The target was a CUB domain of human CUB and sushi domain-containing protein 1: CGGLVQGPNGTIESPGFPHGYPNYANCTWIIITGERNRIQLSFHTFALEEDFDILSVYDGQPQQGNLKVRLSGFQLPSSIVSTGSILTLWFTTDFAVSAQGFKALYEVL

The starting antibody Fv, numbered sequentially along each chain, was: VH: QVQLQQSGAELVKPGASVKLSCKASGYTFAYHPINWVRQRPEQGLEWIGWIKPRYDRIQYNEKFKGKATLTTDTSSSTAYMQLSRLTSEDSAVYFCARFGGTGELAYWGQGTLVTVSA VL: DIVMTQSPATLSVTPGDRVSLSCRASQSIDDKLHWYQQKSHESPRLLIKYAFERLSGIPSRFSGSGSGSDFTLSINSVEPEDVGVYYCQNLDDRRATFGAGTKLELK

Predicted structure:
């Protein structure tokens, strides 16, 4: 799961979506676009076991100073806009209880 | 605002049981686990377990299985911990605490002192 | 079964000192490390989550760093009200684990 993501728009889904994500997932998606472009990320579906299964979104590379938000639970997140040409998603899950997962949409601005 | 209000101090005899309460307010009780943490005199924090009221999901620290029993009453938004077969080693302050949404313990009750004395 | 080791056990300081408190995990926990302060006769208070994210209302003199297995809580100019015990905590496989704590006291 995870990987490099390119193109003017697309979708990113948790593994197993919509039938539930696996235990011990550890997935990283790096969305890369042209140097003068920005990325808008929005969510069609978001259902993670709160507190235990986390989607972290970084404005840029996955470094502490770039963290934009950590997401969990069943409330649909607000859209996220990068300041530059890279947006990183990091998804981790524990050993038990799955939920539907997430489906995110990105668009190059 | 999220608040956790714990029951008052208990003085009990060895061999007895005690049931501690943690009344929650300011959020939807059913969707968030309540954790219990023990602190014996001049000792650190020990995690006992948590209970998520929806579907009564429970996780115990193995050390406390058989000692602690976690339950909830959704109609009163109250979590309970029963401690059984008390000994002097069970004398401690017991806290309830709630996760903040991403696994950190963001909200804490004031603690309940349990004293086990002959 | 993750073990959290905090050092030193006790740290004696003078107001104005810069101090660092260590927390080491027995295996990598990524950035899933949270710091708490407990003053005498009080409940623990969450200071920093996920190694470096300072909570609202926490003074800027507190900062956290580290990832993997080695983590540090720093206080860049200790004040008298910072006296207390500091705990680190990880959540792994739905189980919380605390370190033994570092007691911060005035000389």
């Amino acid at each position: 799961c995870g990987g490099l993501v390119q193109g003017p728009n697309g979708t990113i889904e948790s593994p197993g979506f919509p039938h539930g994500y696996p235990n011990y997932a550890n997935c990283t998606w790096i969305i890369i676009t042209g140097e003068r472009n920005r990325i808008q990320l929005s969510f069609h579906t978001f259902a993670l076991e709160e507190d235990f299964d986390i989607l972290s979104v970084y404005d840029g590379q996955p470094q502490q100073g770039n963290l934009k938000v950590r997401l969990s639970g069943f409330q649909l997140p607000s859209s996220i806009v990068s300041t530059g040409s890279i947006l990183t998603l990091w998804f981790t899950t524990d050993f038990a209880v799955s939920a539907q997962g997430f489906k995110a949409l990105y668009e190059v601005l | 605002q999220v608040q956790l209000q714990q029951s008052g101090a208990e003085l009990v005899k060895p061999g007895a049981s005690v049931k501690l309460s943690c009344k929650a307010s300011g959020y939807t009780f059913a969707y968030h686990p309540i954790n219990w943490v023990r602190q014996r005199p001049e000792q650190g924090l020990e995690w006992i377990g948590w209970i998520k009221p929806r579907y009564d999901r429970i996780q115990y620290n193995e050390k406390f299985k058989g000692k602690a029993t976690l339950t909830t009453d959704t109609s009163s938004s109250t979590a309970y911990m029963q401690l059984s077969r008390l000994t002097s080693e069970d004398s401690a302050v017991y806290f309830c605490a709630r996760f903040g949404g991403t696994g950190e313990l963001a909200y804490w009750g004031q603690g309940t002192l349990v004293t086990v004395s002959a | 079964d993750i073990v959290m080791t905090q050092s030193p056990a006790t740290l004696s300081v003078t107001p104005g000192d810069r101090v660092s408190l260590s927390c080491r995990a027995s295996q990598s926990i990524d950035d899933k490390l949270h710091w708490y302060q407990q003053k005498s006769h009080e409940s623990p208070r969450l200071l920093i989550k996920y190694a470096f994210e300072r909570l609202s209302g926490i003074p800027s003199r507190f900062s956290g760093s580290g990832s993997g297995s080695d983590f540090t809580l720093s206080i860049n100019s200790v004040e008298p009200e910072d006296v207390g015990v500091y705990y680190c905590q990880n959540l792994d496989d739905r189980r919380a684990t605390f370190g033994a704590g570092t007691k911060l006291e005035l000389k």

All structures and binding effects here were predicted by computation, and none was measured.

The first trial put alanine in place of heavy-chain Gly101, whose backbone hydrogen-bonded to target Asp51, and glutamate in place of light-chain Tyr50, which rested against target Arg70. One would expect this variant to bind far more weakly than its parent, the best design so far. No reliable bound structure emerged, so either mutation could have been responsible.

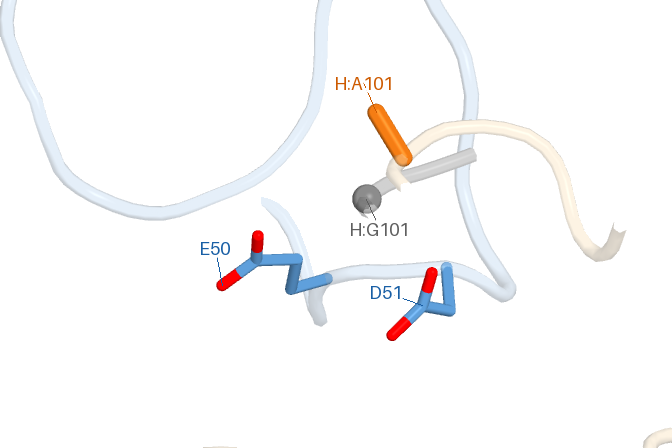
Alanine in place of heavy-chain Gly101, overlaid on the parent's pose near target Glu50 and Asp51, with the old residue gray, the new one orange and the target blue. Throughout, dashed lines are the polar contacts of just the one model drawn; the text counts only contacts that most of the models share.

The second trial put arginine in place of heavy-chain Lys52 and serine in place of light-chain Asp31. The lysine had formed a salt bridge with target Glu49, while the aspartate paired with target Arg70 and touched Trp90. There was reason to expect much weaker binding. The complex could not be modeled reliably, though serine's lack of charge was one plausible cause.

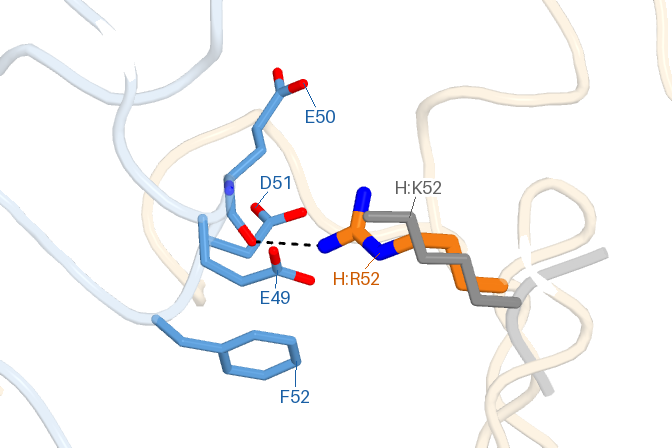
Arginine in place of heavy-chain Lys52, with target Glu49, Glu50, Asp51 and Phe52.

Next came arginine in place of heavy-chain Thr102 and leucine in place of light-chain Glu53. The threonine had contacted target Asp51, Ile54 and Arg70, and the glutamate had touched target Leu67 and paired with Arg70. With these mutations, the binder was predicted to fall far short of the parent. Its placement was uncertain, but adding a positive charge and removing a negative one beside target Arg70 was probably unfavorable.

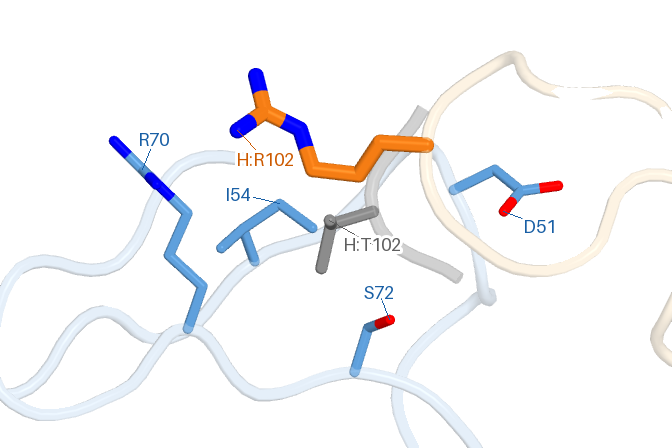
Arginine in place of heavy-chain Thr102, with target Asp51, Ile54, Arg70 and Ser72.

The fourth trial put arginine in place of heavy-chain His32, which grazed target Glu50, and leucine in place of heavy-chain Gly101, the backbone partner of target Asp51. The predicted consequence was a large loss of binding. Again no convincing complex formed, and I would suspect that position 101 had little room for a side chain.

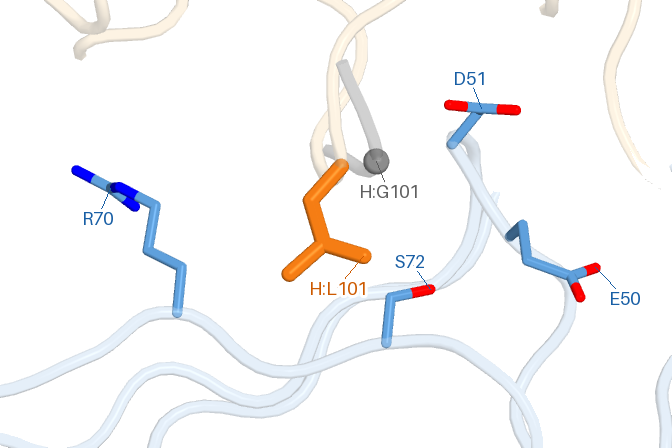
Leucine in place of heavy-chain Gly101, with target Glu50, Asp51, Arg70 and Ser72.

The fifth trial put tyrosine in place of heavy-chain Pro33, which scarcely reached target Asp51, and phenylalanine in place of light-chain Tyr50, beside target Arg70. When the pair was modeled, the complex was stabilized, and this became the parent. Heavy-chain Tyr33 hydrogen-bonded to target Glu49 and lay against target Phe52, while light-chain Phe50 met both Ile54 and Arg70 of the target. Heavy-chain His32 also gained a hydrogen bond to target Glu50. These additions apparently outweighed some lost packing at target Val97 and Tyr24.

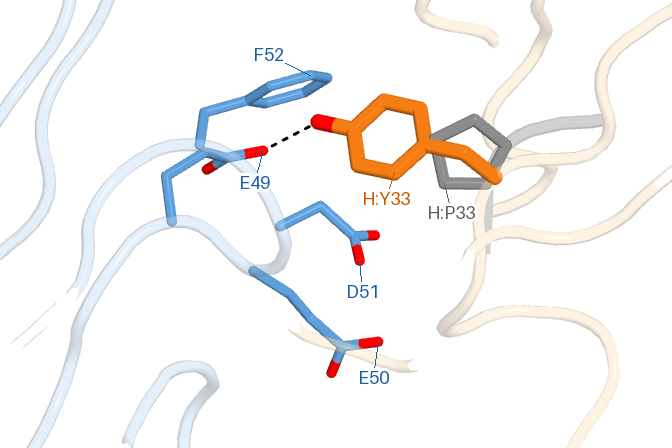
Tyrosine in place of heavy-chain Pro33, with target Glu49, Glu50, Asp51 and Phe52.

The sixth trial put glycine in place of heavy-chain Asp56, which had no lasting target contact, and tyrosine back in place of light-chain Phe50, against target Ile54 and Arg70. One would expect this variant to bind about as tightly as the parent, which was kept. The tyrosine retained only the Arg70 contact, suggesting that the previous gain owed more to heavy-chain Tyr33.

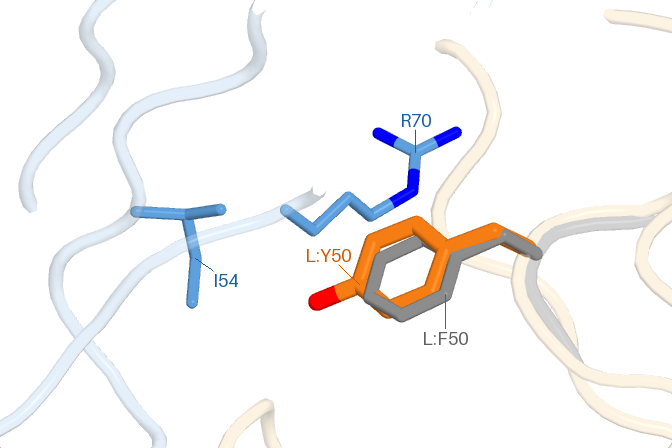
Tyrosine in place of light-chain Phe50, with target Ile54 and Arg70.

Then came alanine in place of heavy-chain Gly101, beside target Asp51, now with aspartate in place of light-chain Phe52, which leaned on target Gln64 and Leu67. There was reason to expect far weaker binding. No dependable structure resulted. Suspicion again fell on losing the glycine, although a charge beside target Leu67 could also have hurt.

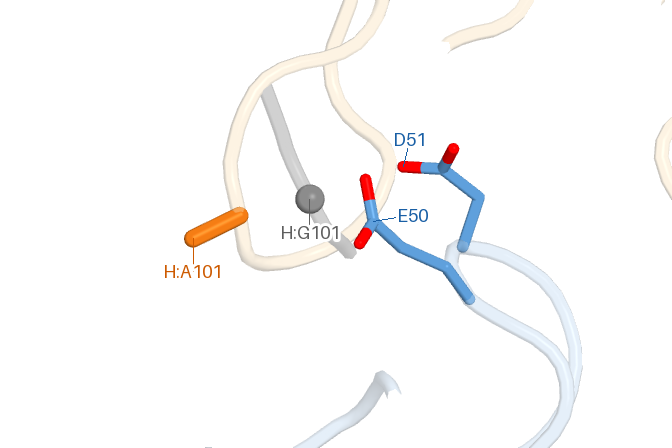
Alanine in place of heavy-chain Gly101, overlaid on the parent's pose, with target Glu50 and Asp51.

The eighth trial put phenylalanine in place of light-chain Asp31, the partner of target Arg70 and Trp90, and tryptophan in place of light-chain Arg94, which touched target Phe52 and paired with target Asp94. Carrying both, the binder was predicted to underperform the parent badly. The phenylalanine still met Trp90, but the new tryptophan only brushed the target, and several contacts elsewhere disappeared. The rings seemed poor substitutes for the salt bridges.

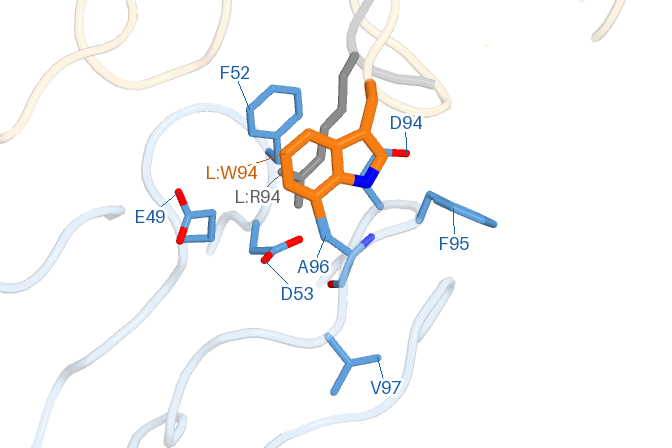
Tryptophan in place of light-chain Arg94, with target residues including Phe52, Asp94 and Phe95.

The ninth trial put serine in place of heavy-chain Gly103, whose backbone bonded to target Asp51, and asparagine in place of light-chain Arg94, the partner of target Phe52 and Asp94. The computed consequence was a large loss of binding. Serine kept only part of the bonding to Asp51, and asparagine offered Asp94 a backbone hydrogen bond but no salt bridge. Light-chain Asp93 also came close to that target aspartate, so repulsion may have contributed.

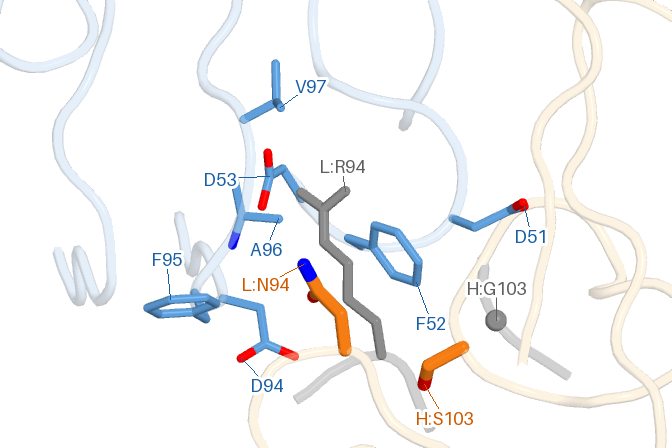
Asparagine in place of light-chain Arg94 and serine in place of heavy-chain Gly103, with target residues including Asp51, Phe52 and Asp94.

The tenth trial put histidine in place of heavy-chain Tyr31, which grazed target Glu50, and isoleucine in place of heavy-chain Phe99, which lay against target Asp51 and Phe52. When these were modeled, the complex was greatly destabilized. Without a trustworthy structure, I can only suggest that a branched side chain could not stand in for the flat ring.

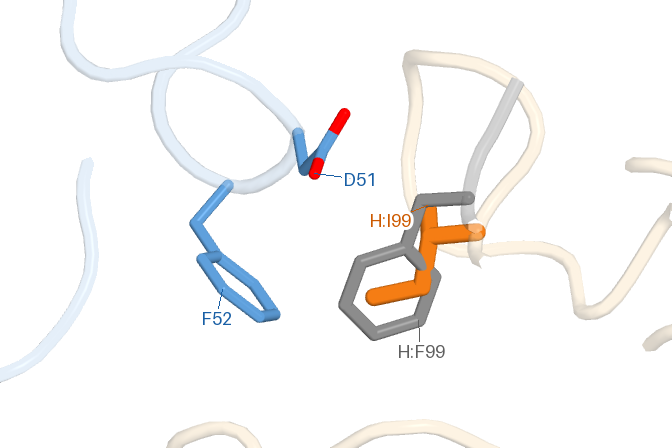
Isoleucine in place of heavy-chain Phe99, with target Asp51 and Phe52.

The eleventh trial put aspartate in place of heavy-chain Tyr31, at the fringe of target Glu50, and tyrosine in place of light-chain Asp92, which had no consistent partner. One would expect this variant to bind more tightly, and it became the parent. The new aspartate still hardly reached Glu50, while the tyrosine settled against target Tyr24. A backbone hydrogen bond was gained at target Asp94 and another lost at Asp51. The aromatic contact offered a plausible explanation, but neither mutation was tested alone.

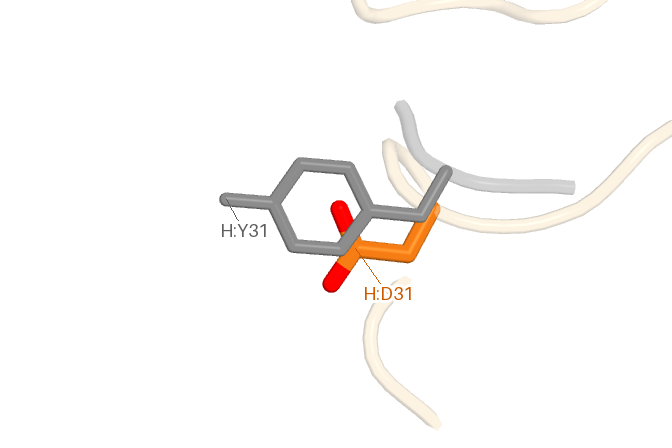
Aspartate in place of heavy-chain Tyr31, with no target residue near enough to draw.

The twelfth trial put tyrosine in place of heavy-chain Arg57, which paired with target Glu49, and arginine in place of light-chain Lys32, which hydrogen-bonded to target Thr92. There was reason to expect little change in binding, and the parent stayed. The tyrosine merely skimmed target Val97, while the new arginine kept Thr92 and reached target Ile54 and the backbone of target Phe52. Perhaps gains and losses canceled, or perhaps neither mattered much.

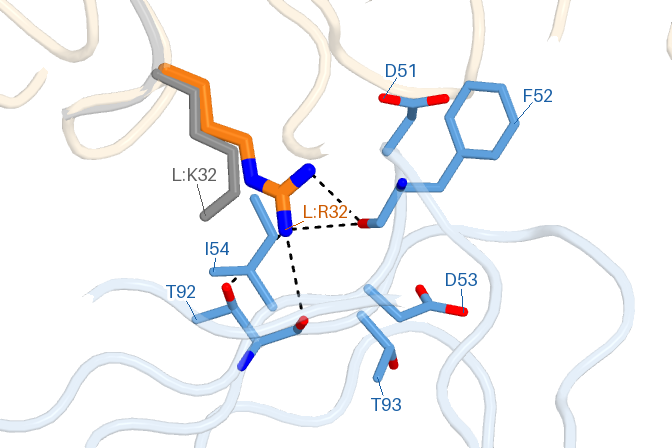
Arginine in place of light-chain Lys32, with target residues including Phe52, Ile54 and Thr92.

Next came tryptophan in place of heavy-chain Tyr33, which contacted target Glu49 and Phe52, and proline in place of heavy-chain Gly101, bonded to target Asp51. With these included, the binder was predicted to trail far behind the parent. No credible complex emerged. Proline restricts the backbone and lacks an amide hydrogen, which fitted the apparent need for glycine, though tryptophan's bulk may also have counted.

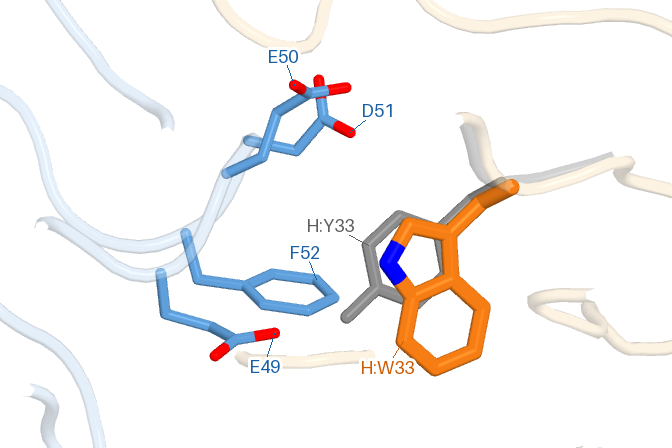
Tryptophan in place of heavy-chain Tyr33, overlaid on the parent's pose, with target Glu49, Glu50, Asp51 and Phe52.

The fourteenth trial put arginine in place of heavy-chain Tyr33 and glutamine in place of heavy-chain Arg57, both of them partners of target Glu49. The predicted consequence was a gain in binding, and this became the parent. Arg33 formed salt bridges with target Glu49 and Asp51, bonded to the backbone of target Glu50 and lay against target Phe52. Gln57 hardly touched Glu49, and heavy-chain Gly101 and Thr102 gave up some contacts. A positive charge probably served this acidic loop better from position 33, although the mutations were not separated.

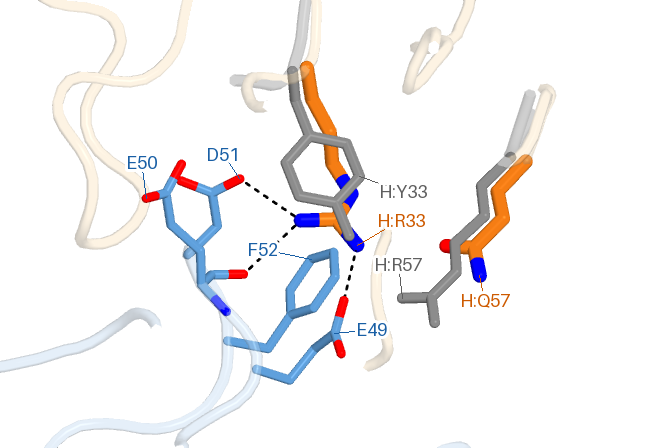
Arginine in place of heavy-chain Tyr33 and glutamine in place of heavy-chain Arg57, with target Glu49, Glu50, Asp51 and Phe52.

The fifteenth trial put phenylalanine in place of heavy-chain Arg33, which held that acidic loop, and alanine in place of heavy-chain Gly103, by now only grazing target Asp51. When the pair was modeled, the complex was strongly destabilized. Both new residues touched Asp51, and backbone hydrogen bonds to it returned, but the arginine's salt bridges and several light-chain contacts were gone. The new contacts apparently could not make up the difference.

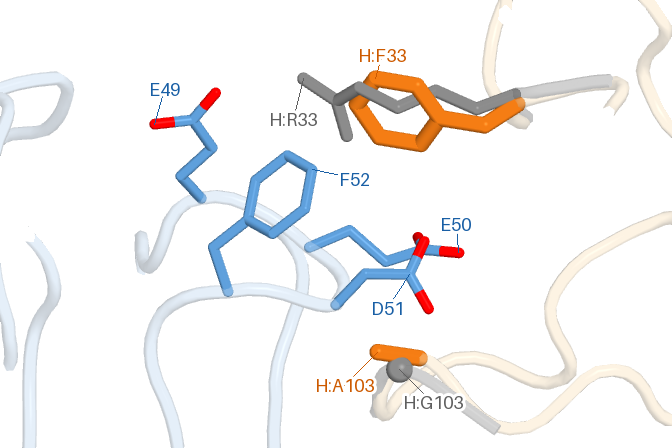
Phenylalanine in place of heavy-chain Arg33 and alanine in place of heavy-chain Gly103, with target Glu49, Glu50, Asp51 and Phe52.

The sixteenth trial put methionine in place of heavy-chain Phe99, which rested on target Asp51, and alanine in place of heavy-chain Gly103, which brushed it. One would expect far weaker binding than the parent's. Methionine reached target Asp51 and Phe52, and backbone hydrogen bonds again returned, so the local contacts did not explain the result. As in the previous trial, light-chain Leu91 and Asp93 lost packing, hinting that the shared alanine shifted the fit.

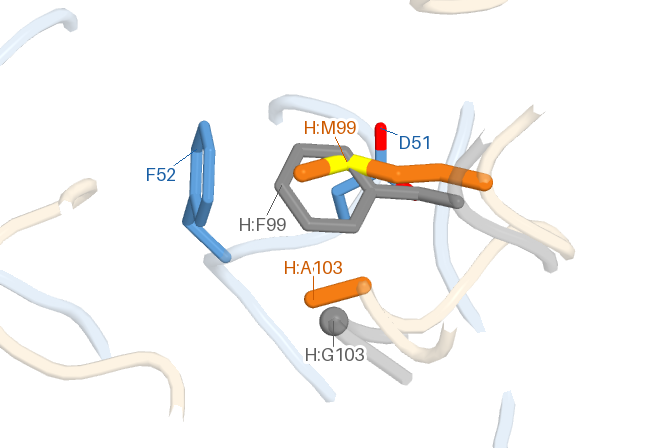
Methionine in place of heavy-chain Phe99 and alanine in place of heavy-chain Gly103, with target Asp51 and Phe52.

The best design was therefore that of the fourteenth trial, with a confidently modeled interface and far better predicted binding than the start. It carried heavy-chain Asp31, Arg33 and Gln57 and light-chain Phe50 and Tyr92: VH: QVQLQQSGAELVKPGASVKLSCKASGYTFADHRINWVRQRPEQGLEWIGWIKPRYDQIQYNEKFKGKATLTTDTSSSTAYMQLSRLTSEDSAVYFCARFGGTGELAYWGQGTLVTVSA VL: DIVMTQSPATLSVTPGDRVSLSCRASQSIDDKLHWYQQKSHESPRLLIKFAFERLSGIPSRFSGSGSGSDFTLSINSVEPEDVGVYYCQNLYDRRATFGAGTKLELK

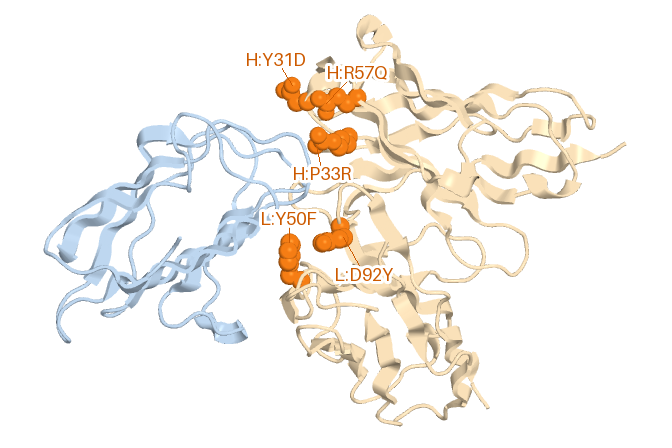
The whole final complex, with the target pale blue, the binder pale orange and the side chains changed from the start as orange spheres.

So what did this target want? At its loop from Glu49 to Phe52, the predictions favored a long, positive side chain at heavy-chain position 33, supported by the rings of heavy-chain Trp50 and Phe99 and the backbone of heavy-chain Gly101. Around target Arg70 they favored the opposite charge, from light-chain Asp31 and Glu53, with the rings of light-chain Phe50 and Phe52 covering target Ile54 and Leu67. They also favored arginine at light-chain position 94, beside target Phe52 and Asp94. Light-chain Tyr92 accompanied a gain, though it was not among the final complex's main contacts.

There appeared to be latitude at heavy-chain positions 56 and 57, and light-chain position 50 accepted phenylalanine or tyrosine. What the predictions disfavored was any variant that replaced heavy-chain Gly101, Gly103 or Phe99, removed an acidic partner of target Arg70, or gave up light-chain Arg94. Because the mutations always came in pairs, each of these preferences remained an inference, firmest where different substitutions at one position told the same story.